# Binder mutations at the surface of a DUF7446 family protein

The site on this target, a DUF7446 family protein from Enterobacterales, combines β-strands with loops bearing nonpolar side chains. It posed a twofold chemical problem for a 90-residue minibinder: covering greasy groups while providing partners for polar ones that would lose their contact with water. Every structure and outcome described here was computed, and none was measured.

Target sequence: MANPITLGYSPLTGKIYAGRSKPAKGMAEGVRIFTADKFDVTDQAIGIVADKLAHDGKPIKWIYVDGRVMTLSVVITEPQQEAHHIVKG

Starting binder sequence: HRFLNSPELAAYMYGILVRAKESGSEEVVKEDMKELKKLMPLHVNGYLEVMEEEIIKMKKEGKSVEESFNILIDLDENIPPDPSVTMKRQ

The two are predicted to dock like this:
């Protein structure tokens, strides 16, 4: 049985891990556990998502089962230009 | 409406372990976990249920608070939450 690659967020450490996973027997439905080495991909994952959102040009939205909405968006802010001209003193 | 960040969650879980040890009661653990769920995103409810089960197990085994907390950290790193079970993408 080939165990799929899973990305997971570790709430206690704040890291995102990647690794092979399987369903966790004897635990709640939908719970998975990493089966082998896992790798901290926090910065890489965040950067890739940010790049994708910047290219797509639109936010991603999710609707929770209780009706709340989560929105993920990226804003790239231009550096402030000096007041239209280079002013000496 | 902000959720607990990682240090706040760690402190909260440590407190749950202390109360579990002091009270000797599974019901105290279950009530504490119920309150914790209110402070976390819905997509981690499955993760929190696993944490609850392990806390109760370790309490029955008589583990110290410090050992129990280290076990929770190890477990946390190995259980990826799946947000797709509690949210639908538009």
């Amino acid at each position: 049985m080939a165990n799929p690659i899973t990305l997971g967020y570790s709430p206690l450490t704040g890291k995102i891990y990647a690794g092979r996973s399987k369903p966790a027997k004897g635990m709640a439905e939908g719970v998975r556990i990493f089966t082998a080495d896992k790798f901290d991909v926090t910065d890489q994952a965040i950067g890739i998502v940010a790049d994708k959102l910047a290219h797509d040009g639109k936010p991603i939205k999710w609707i929770y089962v209780d009706g709340r909405v989560m929105t993920l968006s990226v804003v790239i802010t231009e550096p402030q230009q000096e007041a239209h001209h280079i002013v000496k003193g | 409406h902000r959720f607990l960040n990682s240090p706040e969650l760690a402190a909260y879980m440590y407190g749950i372990l202390v109360r579990a040890k002091e009270s000797g009661s599974e019901e105290v653990v279950k009530e504490d976990m119920k309150e914790l769920k209110k402070l976390m995103p819905l997509h981690v409810n499955g993760y929190l249920e696993v944490m609850e089960e392990e806390i109760i197990k370790m309490k029955k085994e008589g583990k110290s608070v410090e050992e129990s907390f280290n076990i929770l950290i190890d477990l946390d790193e190995n259980i990826p939450p799946d947000p797709s079970v509690t949210m639908k993408r538009q």

Mutations always refer to the binder, and each design was built on the running best and compared with it.

## 1. E77K and K88A

Binder Glu77, in helix 4, lay against target Thr13 and Tyr17, while Lys88, in strand 2, shared a backbone hydrogen bond with target Ile63. The pair was predicted to be deleterious, and no reliable binding pose emerged. A positive charge near target Lys38 may have been unfavorable, but the two mutations could not be separated.

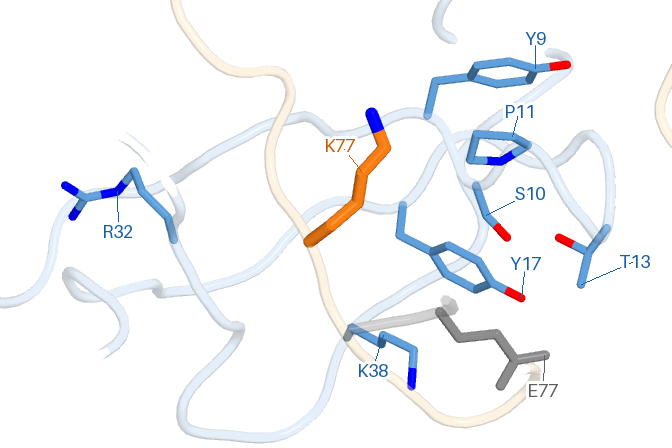
E77K overlaid on the earlier pose near target Thr13, Tyr17 and Lys38, with the old side chain gray, the new one orange and target residues blue. Throughout, dashed lines are the polar contacts of just the one model drawn; the description keeps to bonds found in a majority of the models.

## 2. L42I and K88R

Leu42, in helix 3, contacted target Tyr64 and Asp66, and Lys88 bonded to the backbone of target Ile63. Together the mutations were predicted to be neutral. Ile42 touched only Asp66, and Arg88 preserved the backbone bond, which requires no particular side chain.

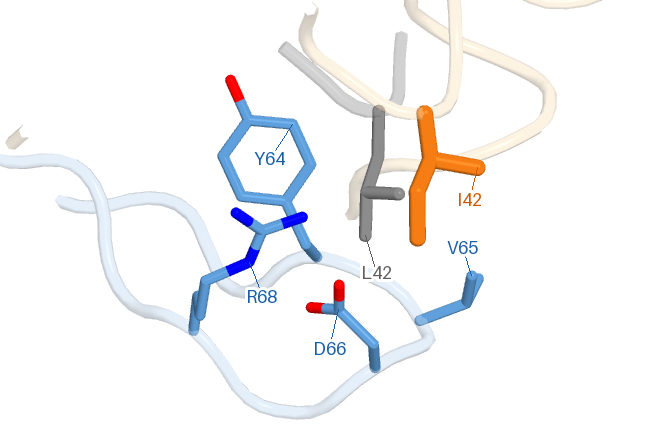
L42I beside target Tyr64 and Asp66.

## 3. V44F and N78Q

Val44, in helix 3, had no consistent target contact. Asn78, in helix 4, hydrogen-bonded to target Lys38 and to the backbone of Phe34. The design came out ahead in the prediction and became the running best.

Phe44 reached target Tyr9 and Pro11, and neighboring binder His43 gained packing and a hydrogen bond with target Tyr64. Gln78 lay along target Val31, Arg32 and Ile33, bonding to the Ile33 backbone. An aromatic ring plausibly covered surface beyond the reach of valine, although either mutation could have contributed.

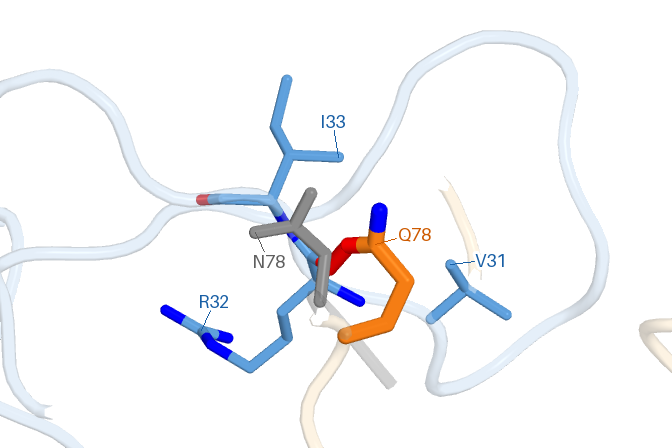
N78Q with target Val31, Arg32 and Ile33.

## 4. F44P and L75F

Phe44 rested on target Tyr9 and Pro11, and Leu75, in helix 4, on target Met27. These mutations were expected to hurt. The binder shifted, bringing Pro44 to target Tyr64 and Phe75 to Ile33, while binder His43 and Ile73 lost their respective partners, Tyr64 and Leu12. Removing the ring at 44, straining the helix with proline or adding bulk at 75 could each have been responsible.

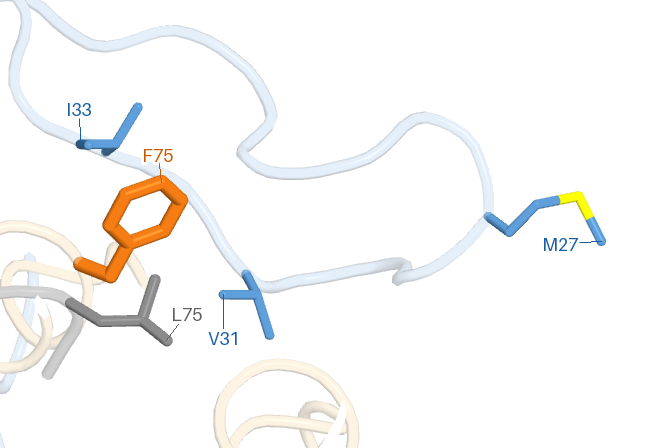
L75F with target Met27, Val31 and Ile33.

## 5. L42Y and V85L

Leu42 packed against target Tyr64 and Asp66, whereas Val85, in a loop, only grazed target Val65. The prediction showed essentially no change. Tyr42 met target Val65 instead, and Leu85 found no lasting partner, so the larger side chains apparently buried little useful surface.

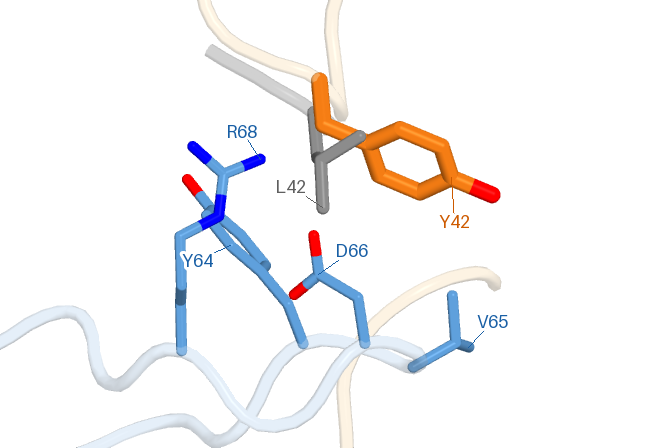
L42Y near target Tyr64, Val65 and Asp66.

## 6. H43T and T86F

His43, in helix 3, packed against and hydrogen-bonded to target Tyr64, and loop residue Thr86 brushed target Ile63. The changes were predicted to be harmless but brought no gain. Thr43 scarcely reached Tyr64, while Phe86 formed a backbone bond with target Val65 and Gln78 formed one with target Phe34. The histidine contacts were perhaps dispensable, or offset by the new ones.

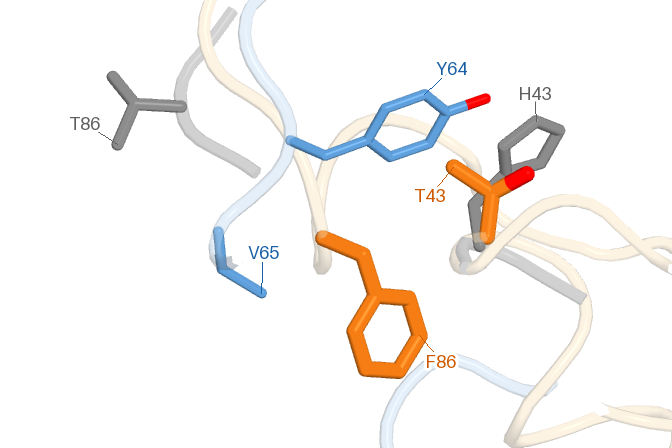
T86F and H43T with target Tyr64 and Val65.

## 7. L42S

This design replaced only Leu42, which contacted target Tyr64 and Asp66. It finished about level in the prediction. Ser42 hydrogen-bonded to target Arg68, and the pose shifted: binder Asp76 lost its bonds to target Ser10 and Leu12, while Met51 gained contact with Leu12. Position 42 therefore seemed not to need a large hydrophobic group.

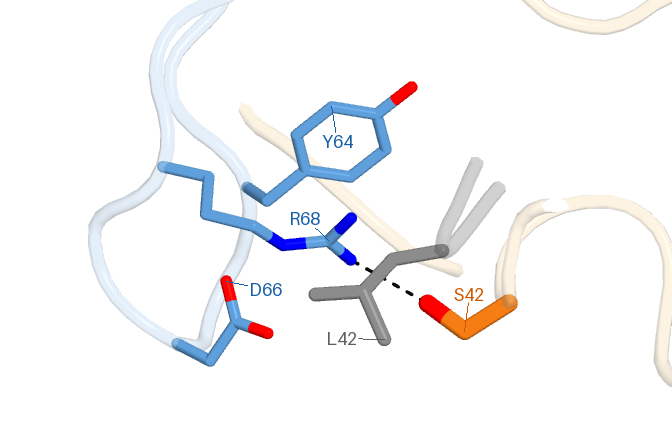
L42S with target Tyr64, Asp66 and Arg68.

## 8. F44V

Phe44, which covered target Tyr9 and Pro11, reverted to valine while Gln78 stayed. The reversion was predicted to be harmful. Val44 made only glancing contact with Pro11, and binder Leu42 and His43 both lost target Tyr64. This single mutation isolated the value of Phe44, whose ring probably both buried nonpolar surface and held its neighbors against the target.

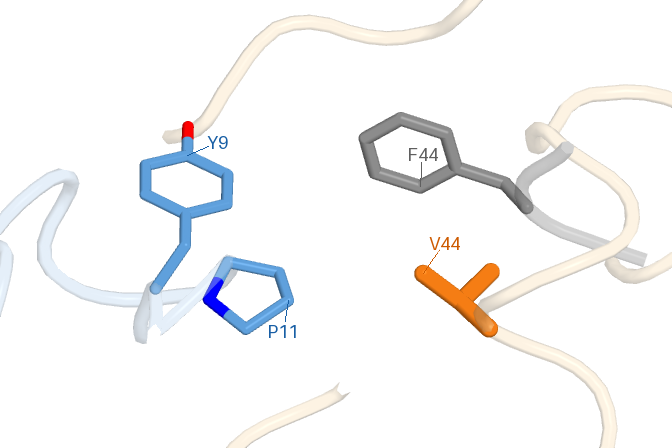
F44V beside target Tyr9 and Pro11.

## 9. Y47F and I73E

Tyr47, in helix 3, contacted target Pro11, and Ile73, in helix 4, contacted target Leu12. The design came out behind in the prediction, with no dependable pose. Placing a carboxylate against leucine was the likelier cause, since burying an unpaired charge is costly, but loss of the tyrosine hydroxyl was not tested separately.

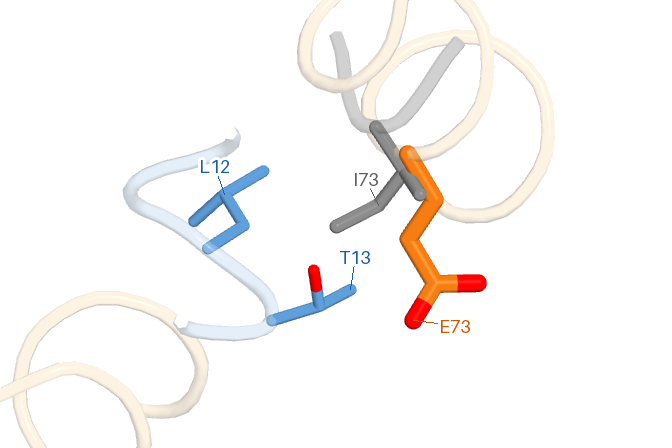
I73E near target Leu12 and Thr13.

## 10. L9F

Binder Leu9, in helix 1, sat against target Pro11 and Leu12. Phenylalanine there was expected to hurt. It retained both contacts, but binder Ile73 lost target Leu12 and His43 lost target Tyr64, despite some gains elsewhere. The larger ring may have crowded a pocket that leucine already filled.

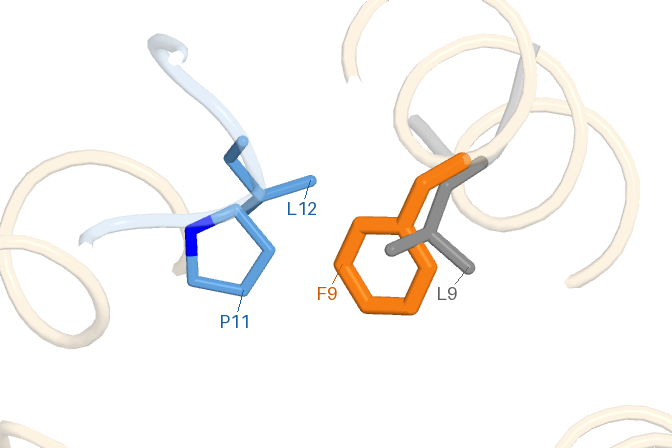
L9F against target Pro11 and Leu12.

## 11. L42P and K88R

Leu42 touched target Tyr64 and Asp66, and Lys88 by now only skimmed target Lys61. The combination was predicted to be beneficial and became the running best.

Pro42 packed against target Tyr64 and Arg68, while Arg88 made just light contact with target Lys61 and Ile63. Proline often fits well at the start of a helix and can stack on aromatic rings. K88R had also appeared in the neutral design 2, which pointed toward Pro42 without isolating it.

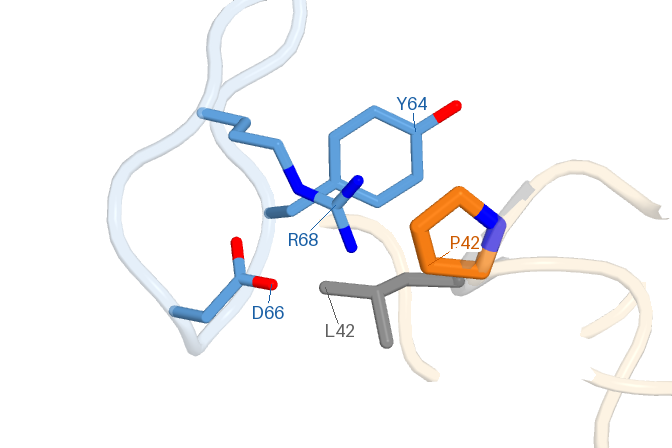
L42P with target Tyr64, Asp66 and Arg68.

## 12. P80S

Pro80, in strand 1, lay against target Arg32. With serine in its place, the design came out far ahead in the prediction and became the running best.

Ser80 packed on target Gly8 and formed a backbone hydrogen bond with Arg32. Proline lacks an amide hydrogen, so replacing it probably allowed the binder strand to pair more fully with the target strand. Elsewhere, binder Phe3, Pro41 and Glu49 gained contacts with target Arg68, Tyr64 and Ala28, respectively, although His43 lost its hydrogen bond to Tyr64.

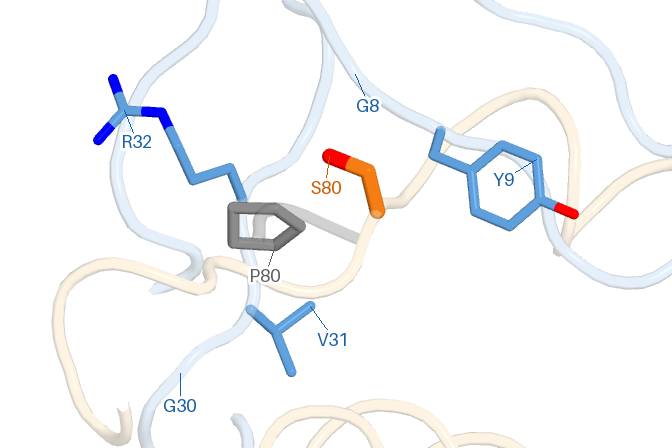
P80S with target Gly8, Val31 and Arg32.

## 13. P41D and D76R

Loop residue Pro41 touched target Tyr64. Asp76, in helix 4, nestled against the target stretch from Ser10 to Thr13, hydrogen-bonding to Ser10, Leu12 and Thr13. The mutations were predicted to be deleterious.

The binder shifted, with Asp41 forming a salt bridge to target Arg68 and Arg76 moving to target Phe34 and Ala36. A short carboxylate suits a loop offering backbone amides and hydroxyls, and arginine probably could not take over that role. A cost from P41D also remained possible.

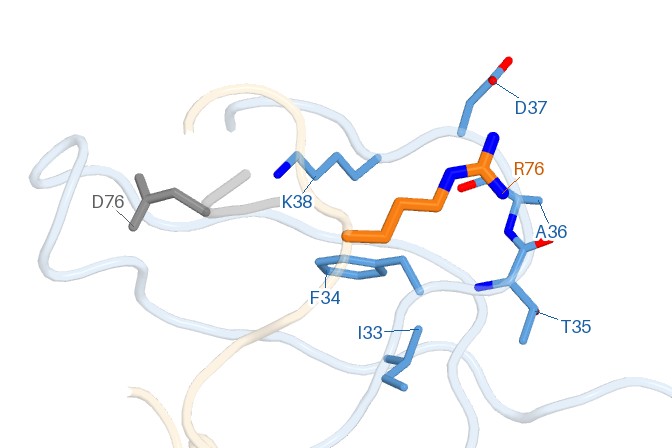
D76R with target Phe34, Thr35 and Ala36.

## 14. V65P and E77G

Binder Val65, in helix 4, had no regular target contact. Glu77 packed on target Tyr17 and bonded through its backbone to target Lys38. The pair was predicted to be neutral. Pro65 stayed clear of the target, and Gly77 kept the Lys38 bond, which needed no side chain.

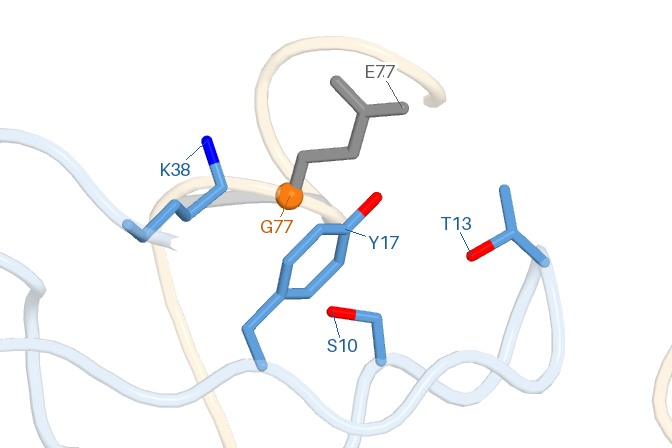
E77G near target Tyr17 and Lys38.

## 15. E77G

Here Glu77, with its contacts to target Tyr17 and Lys38, was replaced alone. The mutation was expected neither to help nor to hurt. Gly77 again retained the backbone bond, while binder Pro41 lost target Tyr64. The glutamate side chain thus seemed dispensable, suggesting that design 1 had suffered from the added lysine or from K88A.

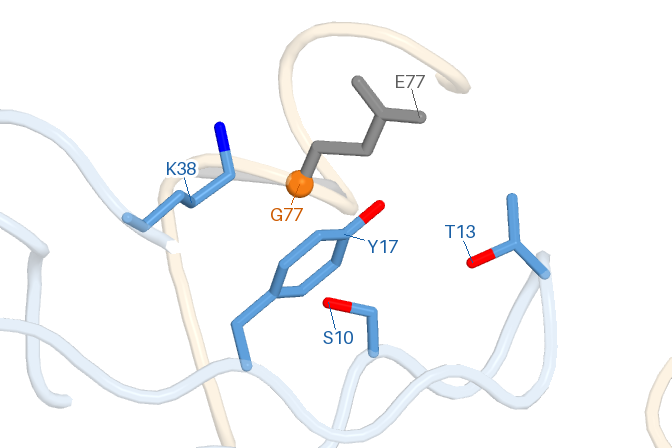
E77G with target Thr13, Tyr17 and Lys38.

## 16. S80Y

Ser80 contacted target Gly8 and paired with the Arg32 backbone. Tyrosine left the predicted outcome about the same. Tyr80 kept the backbone bond, added hydrogen bonds to target Thr6, Ser21 and Arg32, and extended its packing to Leu7 and Phe34. That such different side chains fared alike supported the inference that the backbone mattered most here.

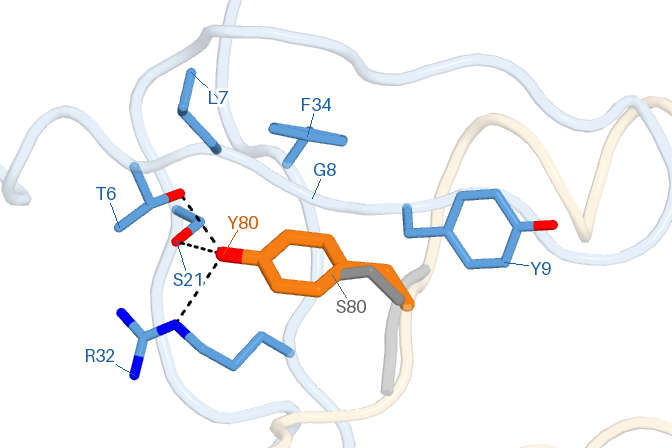
S80Y with target Thr6, Gly8, Ser21, Arg32 and Phe34.

## What the target wants from a binder

Design 12 was the best overall, carrying L42P, V44F, N78Q, P80S and K88R. It came out far ahead of the starting binder in the prediction, with a confidently modelled interface.

Final binder sequence: HRFLNSPELAAYMYGILVRAKESGSEEVVKEDMKELKKLMPPHFNGYLEVMEEEIIKMKKEGKSVEESFNILIDLDEQISPDPSVTMRRQ

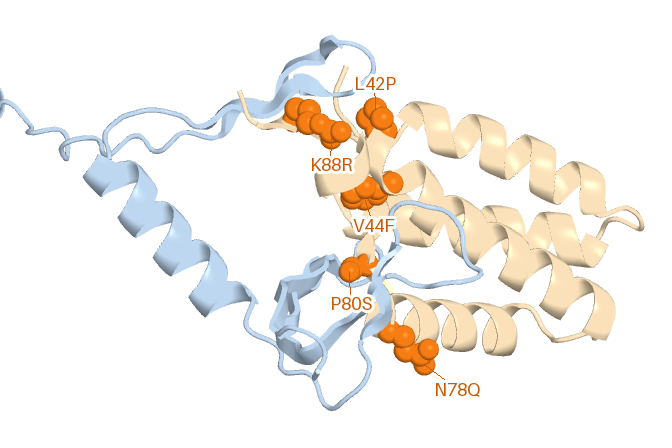
The final complex, with the target pale blue, the binder pale orange and side chains differing from the start as orange spheres.

The predictions favored a nonpolar pocket around target Pro11 and Leu12, lined by binder Leu9, Met13, Phe44, Tyr47 and Ile73, with Asp76 supplying hydrogen bonds to the same loop. Phenylalanine was preferred to valine at 44, but leucine to phenylalanine at 9. Prolines 41 and 42, together with His43, covered target Tyr64.

Backbone pairing carried much of the remaining interface. Binder residues 78, 80 and 82 bonded to target Phe34, Arg32 and Gly30, and residues 86, 88 and 90 to target Val65, Ile63 and Lys61. Between them, Ile79 and Met87 provided nonpolar packing. Position 80 appeared to need a free backbone amide, with serine or tyrosine serving about equally well.

The predictions argued against proline at 80 and against shrinking residue 44 or enlarging residue 9. Less certainly, because these came in paired mutations, they also disfavored a negative charge at 73 and a positive one at 76 or 77.